# Antibody mutations at a strand-and-loop site on a thioesterase domain

A tryptophan on a β-strand is the most distinctive residue of this site on a thioesterase domain-containing protein, here paired with an antibody Fv. All structures and outcomes below are computed, not measured.

Target: MSEPLSEPGPLNQVAQDLGISRTSWGGGKASYALTVTKSHCNKGGVAFGGIHTVLLDMALGGSLVSTLTKSQWCATTSLTTSFISPAYVDETITAYGEVVKRGRNVAHLKGEIRTESGRVVATATGTWAIWEHKPASMG

Starting Fv: VH: QVQLLQSGAELVRPGSSVKISCKASGYTFTDREFHWVKQRPGQGLEWIGQIDTERGTTHYNGNFRDKATLTADKSSSTAYMHLSSLTSEDSAVYFCARGYNNNFDLRYWGQGTLVTVSA VL: DIQMTQSPASLSVSVGETVTITCRASENLFDVLIWYQQKQGKSPQLLVYAATNLKDGVPSRFSGSGSGTQYSLKINSLQSEDFGSYYCQHYRGLKGTFGAGTKLEIK

H: and L: mark heavy- and light-chain residues, numbered sequentially along each chain; target residues have no prefix. Each variant is compared with the parent, the best design so far, which is kept unless a replacement is stated. Mutations arrive together, so explanations are inferences.

## Variant 1

The mutations are N to D at position H:103, N to K at L:53 and K to S at L:95. H:N103, in CDR-H3, hydrogen-bonds to S21 and the R22 backbone; L:N53 grazes W25; L:K95 salt-bridges E116. Upon these changes, the complex is predicted to form far less readily. No reliable pose emerges, leaving the cause unresolved.

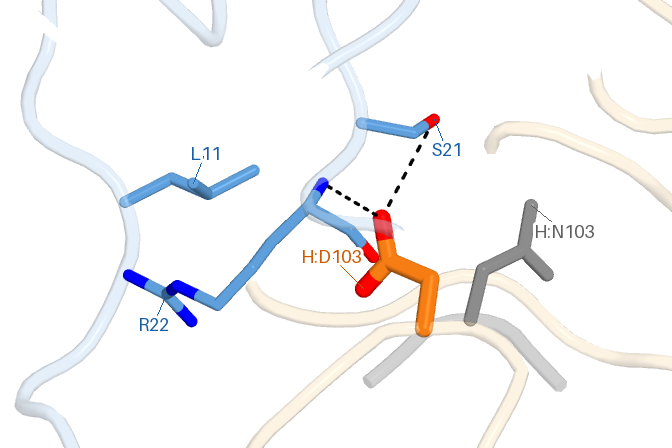
N to D at H:103 near L11, S21 and R22, with the old side chain gray, the new orange and target residues blue. Each close-up shows one of several predicted models, with close polar atoms joined by dashes; only those that persist from model to model count as bonds in the text.

## Variant 2

T becomes S at H:30, N becomes G at H:102 and F becomes L at H:104. Only H:N102 holds steady contacts, along R22–S24. Grafting these onto the parent greatly improves its predicted grip, making this the new parent.

H:G102 and H:L104 form backbone hydrogen bonds with R22, and the leucine packs against S21 and T23. H:S30 makes only glancing contact, while H:R32 now engages G19–S21. Smaller side chains may let CDR-H3 settle along the target strand.

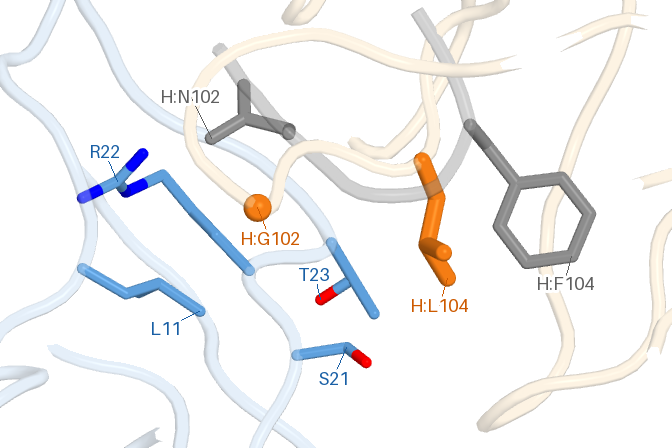
N to G at H:102 and F to L at H:104 near S21–T23, with the old binder laid onto the new pose.

## Variant 3

F becomes N at H:29, E becomes L at H:33 and R becomes F at L:92. H:F29 packs on Q13 and Q16, H:E33 hydrogen-bonds to S21, and L:R92, in CDR-L3, packs on E116 and bonds to its backbone. Predicted affinity is about unchanged. L:F92 still rests on E116, but the other two largely disengage, suggesting that their contacts are dispensable.

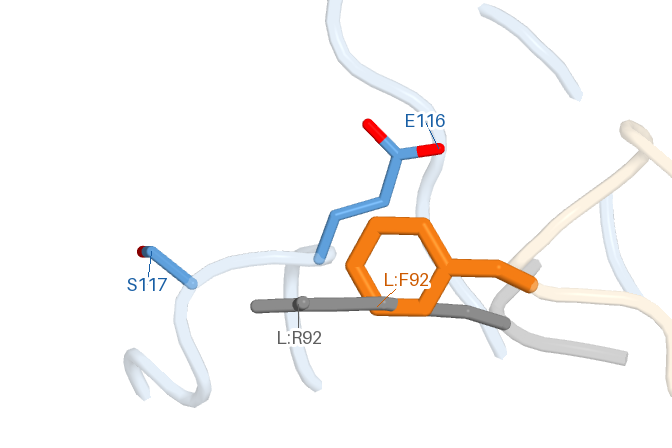
R to F at L:92 near E116 and S117.

## Variant 4

F becomes I at H:29, E becomes H at H:33 and L becomes N at H:104, where the parent touches Q13/Q16, S21 and S21–T23, respectively. The modelled complex forms less readily. H:H33 keeps the S21 bond, but H:I29 disengages, H:N104 only skims the strand, and H:R32 releases G19–S21. Leucine's nonpolar packing may help seat this region.

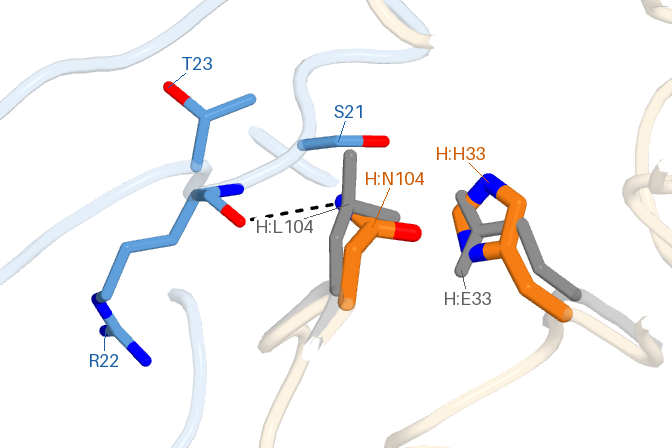
L to N at H:104 and E to H at H:33 near S21–T23.

## Variant 5

E becomes D at H:33, N becomes L at H:101 and R becomes Y at H:107. H:E33 bonds to S21, H:N101 to the P8 and L11 backbones and R22, and H:R107 salt-bridges E7. The predicted grip loosens sharply. The shorter aspartate scarcely reaches S21, tyrosine loses E7, and leucine packs on G9 and P10 without bonding to P8 or L11. This target loop probably favors polar partners.

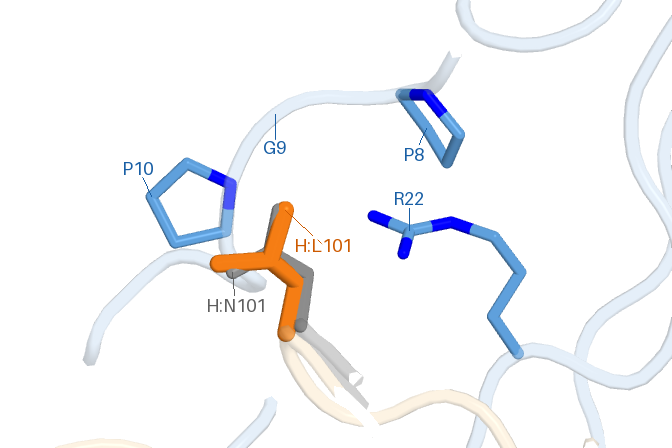
N to L at H:101 near P8–P10 and R22.

## Variant 6

R becomes H at H:55, N becomes M at H:101 and A becomes P at L:50. H:R55, in CDR-H2, contacts D17, G19 and S39; H:N101 follows P8–L11; L:A50 packs on W25. Computed affinity falls. Histidine bonds to the Q16 and D17 backbones and proline contacts S24 and W25, but methionine lacks the P8 bond. The H:L104–R22 and H:R107–E7 links also vanish, perhaps outweighing the gains.

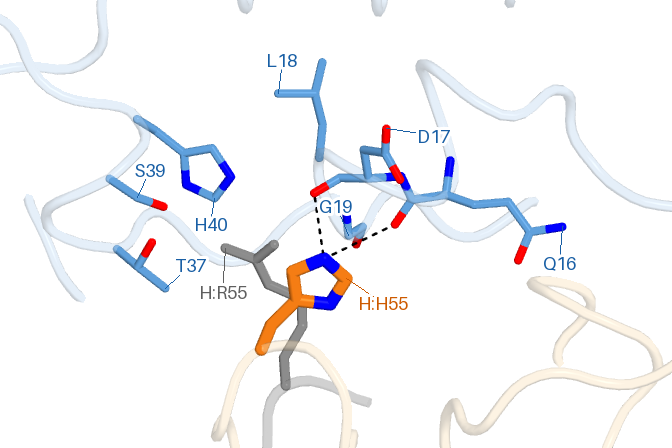
R to H at H:55 near Q16–G19 and S39.

## Variant 7

F becomes I at L:30, D becomes Q at L:31 and G becomes Q at L:93. L:F30 packs on Y96 and R114, L:D31 contacts S24 and K29, and L:G93 lies lightly against several residues, including T92 and E116. The complex is predicted to form far less readily, with no dependable pose. Lost aromatic packing or crowding at L:93 could be responsible.

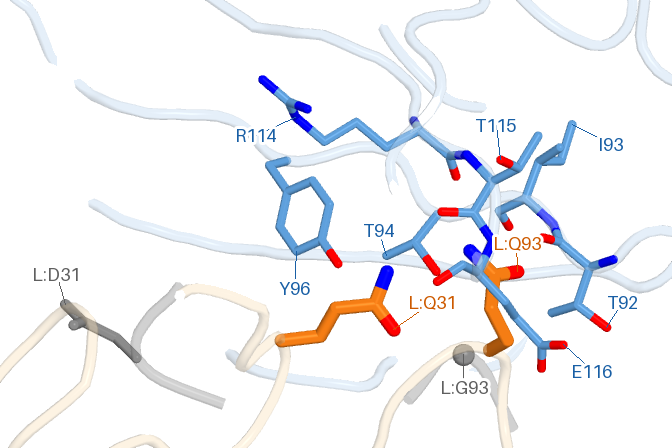
D to Q at L:31 and G to Q at L:93 near T92–Y96 and R114–E116, with the variant laid onto the earlier pose.

## Variant 8

R becomes K at H:32, L becomes S at H:104 and F becomes Y at L:30. H:R32, in CDR-H1, packs on G19 and bonds to I20 and S21; H:L104 covers S21–T23; L:F30 meets Y96 and R114. The modelled grip weakens. Serine bonds to R22 without packing, tyrosine retains only Y96, and lysine just brushes I20 and S21. Positive charge alone seems unable to replace arginine's branched hydrogen-bond donor.

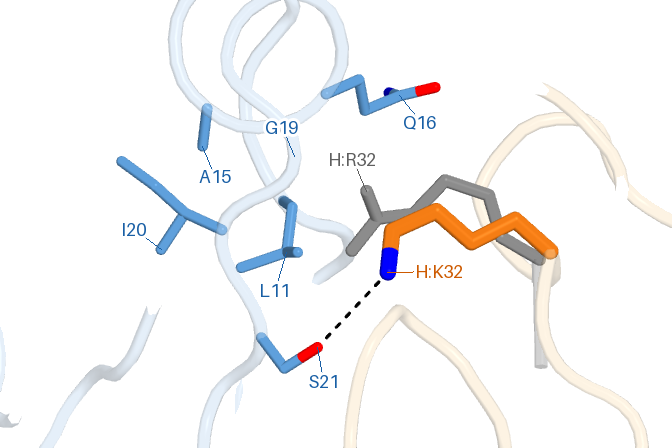
R to K at H:32 near G19–S21.

## Variant 9

G becomes N at H:102, N becomes S at H:103 and L becomes P at H:104. All three parent residues hydrogen-bond to R22. The result is a predicted loss in affinity. H:N102 packs on L11 and H:P104 on T23, but the R22 bonds disappear. Proline lacks a backbone NH, which plausibly disrupts pairing with the strand.

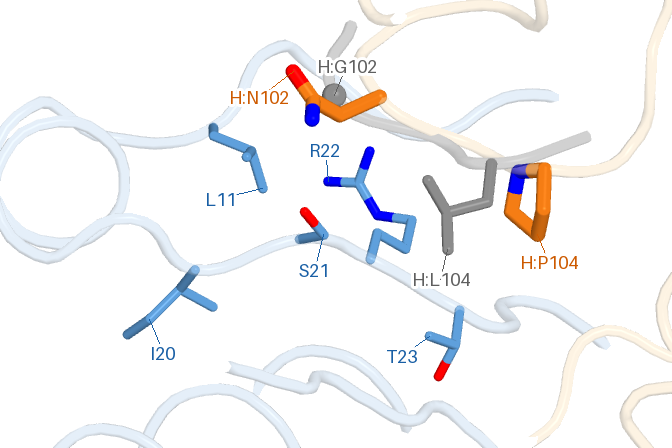
L to P at H:104 and G to N at H:102 near L11 and S21–T23.

## Variant 10

R becomes E at H:32, G becomes T at L:93 and L becomes I at L:94. H:R32 holds G19–S21, L:G93 makes glancing contacts, and L:L94 packs on A33, L34 and T92. The computed complex forms much less readily. Threonine meets E116, isoleucine keeps only T92, and glutamate disengages. Glutamate cannot supply arginine's hydrogen bonds, and β-branching may fit CDR-L3 poorly.

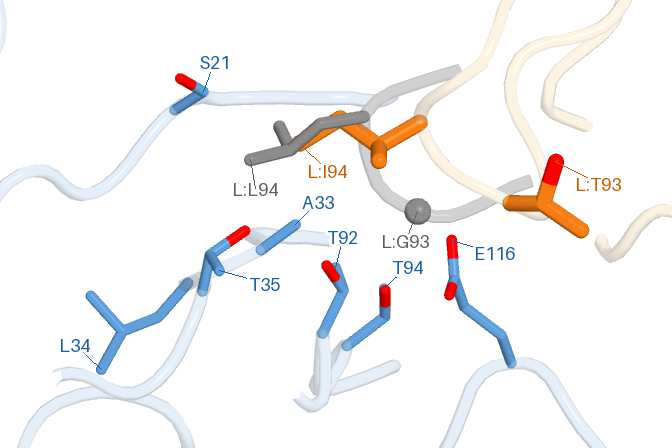
L to I at L:94 and G to T at L:93 near A33, L34, T92 and E116.

## Variant 11

R becomes Y at H:32, L becomes H at H:104 and R becomes E at L:92, where the parent contacts G19–S21, S21–T23 and E116, respectively. The predicted grip loosens. Tyrosine finds no steady partner, and histidine packs only on S21. Glutamate hardly meets E116, possibly through charge repulsion. A new H:Y100–E7 bond apparently fails to compensate.

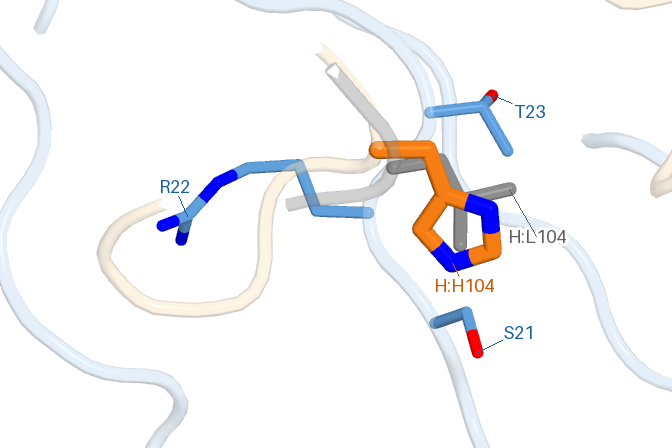
L to H at H:104 near S21–T23.

## Variant 12

Lysine replaces R at H:55, G at H:102 and N at H:103. The arginine contacts D17, G19 and S39; the other two bond to R22. Modelled affinity drops. H:K55 keeps D17 and G19, H:K102 reaches L11 and S21, and H:K103 salt-bridges E7. Their R22 bonds and the hold of H:R32 are lost, suggesting that long side chains unseat CDR-H3.

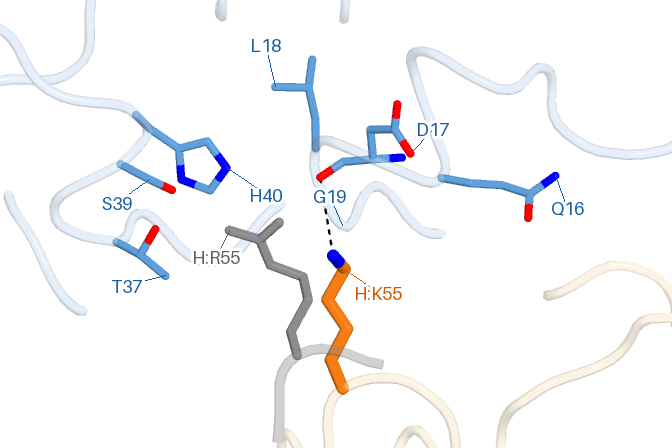
R to K at H:55 near D17, G19 and S39.

## Variant 13

F becomes S at H:29, D becomes G at L:31 and N becomes V at L:53. H:F29 packs on Q13 and Q16, L:D31 bonds to S24 and salt-bridges K29, and L:N53, in CDR-L2, bonds to the W25 backbone. The complex is predicted to form more readily, and this variant becomes the parent.

Valine packs on G26, possibly suiting the backbone that glycine leaves exposed. H:S29 and L:G31 make only faint contact, so the contacts do not fully explain the gain.

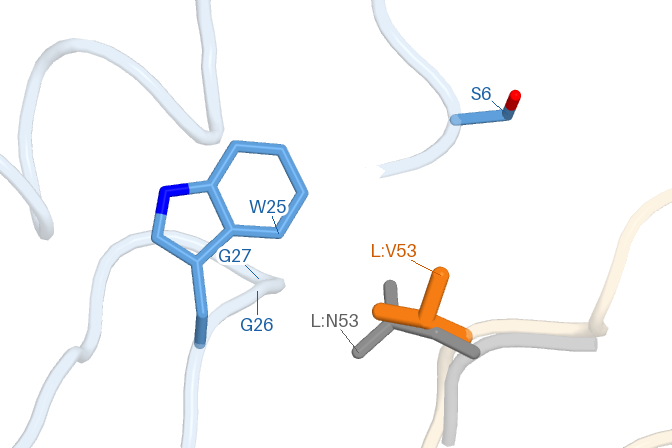
N to V at L:53 near W25–G27.

## Variant 14

N becomes D at H:103, L becomes G at H:104 and K becomes R at L:95. The first two bond to R22, H:L104 also packs on S21, and L:K95 pairs with E116. The computed grip slackens. Aspartate salt-bridges R22, arginine retains E116, and glycine keeps the backbone bond. Leucine's missing packing is a likely cost.

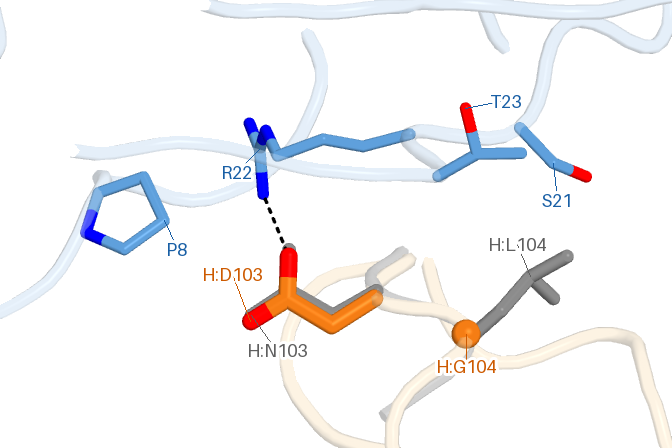
L to G at H:104 and N to D at H:103 near S21–T23.

## Variant 15

N becomes S at H:103, L becomes P at H:104 and D becomes P at H:105. The first two bond to R22; H:D105 has no steady contact. Predicted affinity declines. Serine merely packs on R22, neither proline engages firmly, and H:G102 loses its R22 bond. Consecutive prolines probably constrain the loop unfavorably.

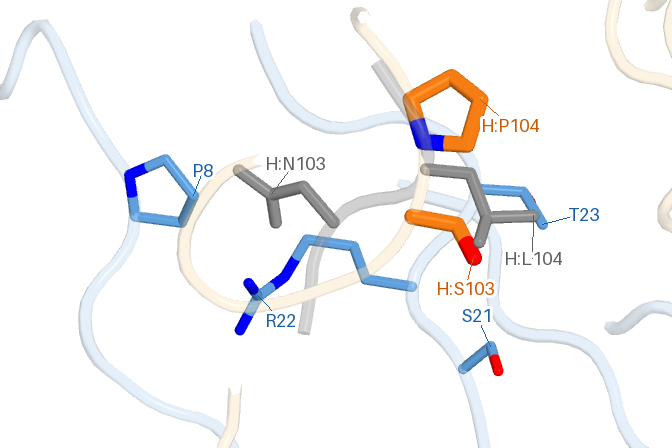
N to S at H:103 and L to P at H:104 near R22 and T23.

## Variant 16

S becomes D at H:29, R becomes H at H:32 and R becomes I at L:92. H:S29 grazes Q16, H:R32 holds G19–S21, and L:R92 packs on E116. The modelled complex forms far less readily. Aspartate and isoleucine make only light contact, histidine makes no steady one, and H:R55 releases D17. Histidine is probably too short to replace arginine here.

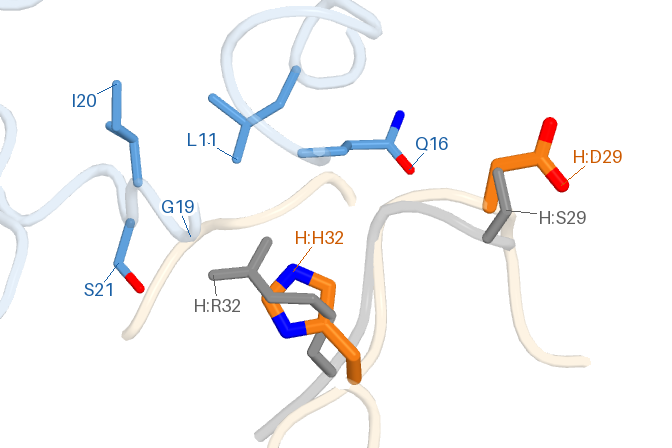
R to H at H:32 and S to D at H:29 near Q16 and G19–S21.

## Final design and target preferences

Variant 13, which includes the mutations of variant 2, is the best overall, with a confidently modelled interface and far stronger predicted binding than the start.

Final Fv: VH: QVQLLQSGAELVRPGSSVKISCKASGYTSSDREFHWVKQRPGQGLEWIGQIDTERGTTHYNGNFRDKATLTADKSSSTAYMHLSSLTSEDSAVYFCARGYNGNLDLRYWGQGTLVTVSA VL: DIQMTQSPASLSVSVGETVTITCRASENLFGVLIWYQQKQGKSPQLLVYAATVLKDGVPSRFSGSGSGTQYSLKINSLQSEDFGSYYCQHYRGLKGTFGAGTKLEIK

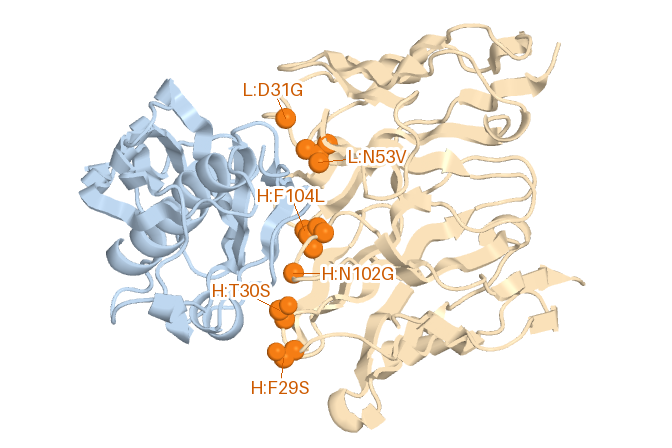
The final complex, target pale blue and binder pale orange, with side chains that differ from the start as orange spheres.

The predictions favor CDR-H3 lying along S21–T23, with glycine at H:102 and leucine at H:104 bonding to the R22 backbone, and asparagine at H:103 also engaging R22. They favor asparagine at H:101 for P8–L11 and arginine at H:32 for G19–S21; every variant replacing either fares worse, although no mutation is tested alone.

Around this core, the preferred models keep H:R55 at D17, positive charges at H:107 and L:95 facing E7 and E116, and nonpolar packing from L:F30, L:V53 and L:L94. H:29 and L:31 tolerate small residues. The predictions discourage long side chains at H:102, proline, glycine or polar residues at H:104, and added bulk at L:93, even when the variant gains contacts elsewhere.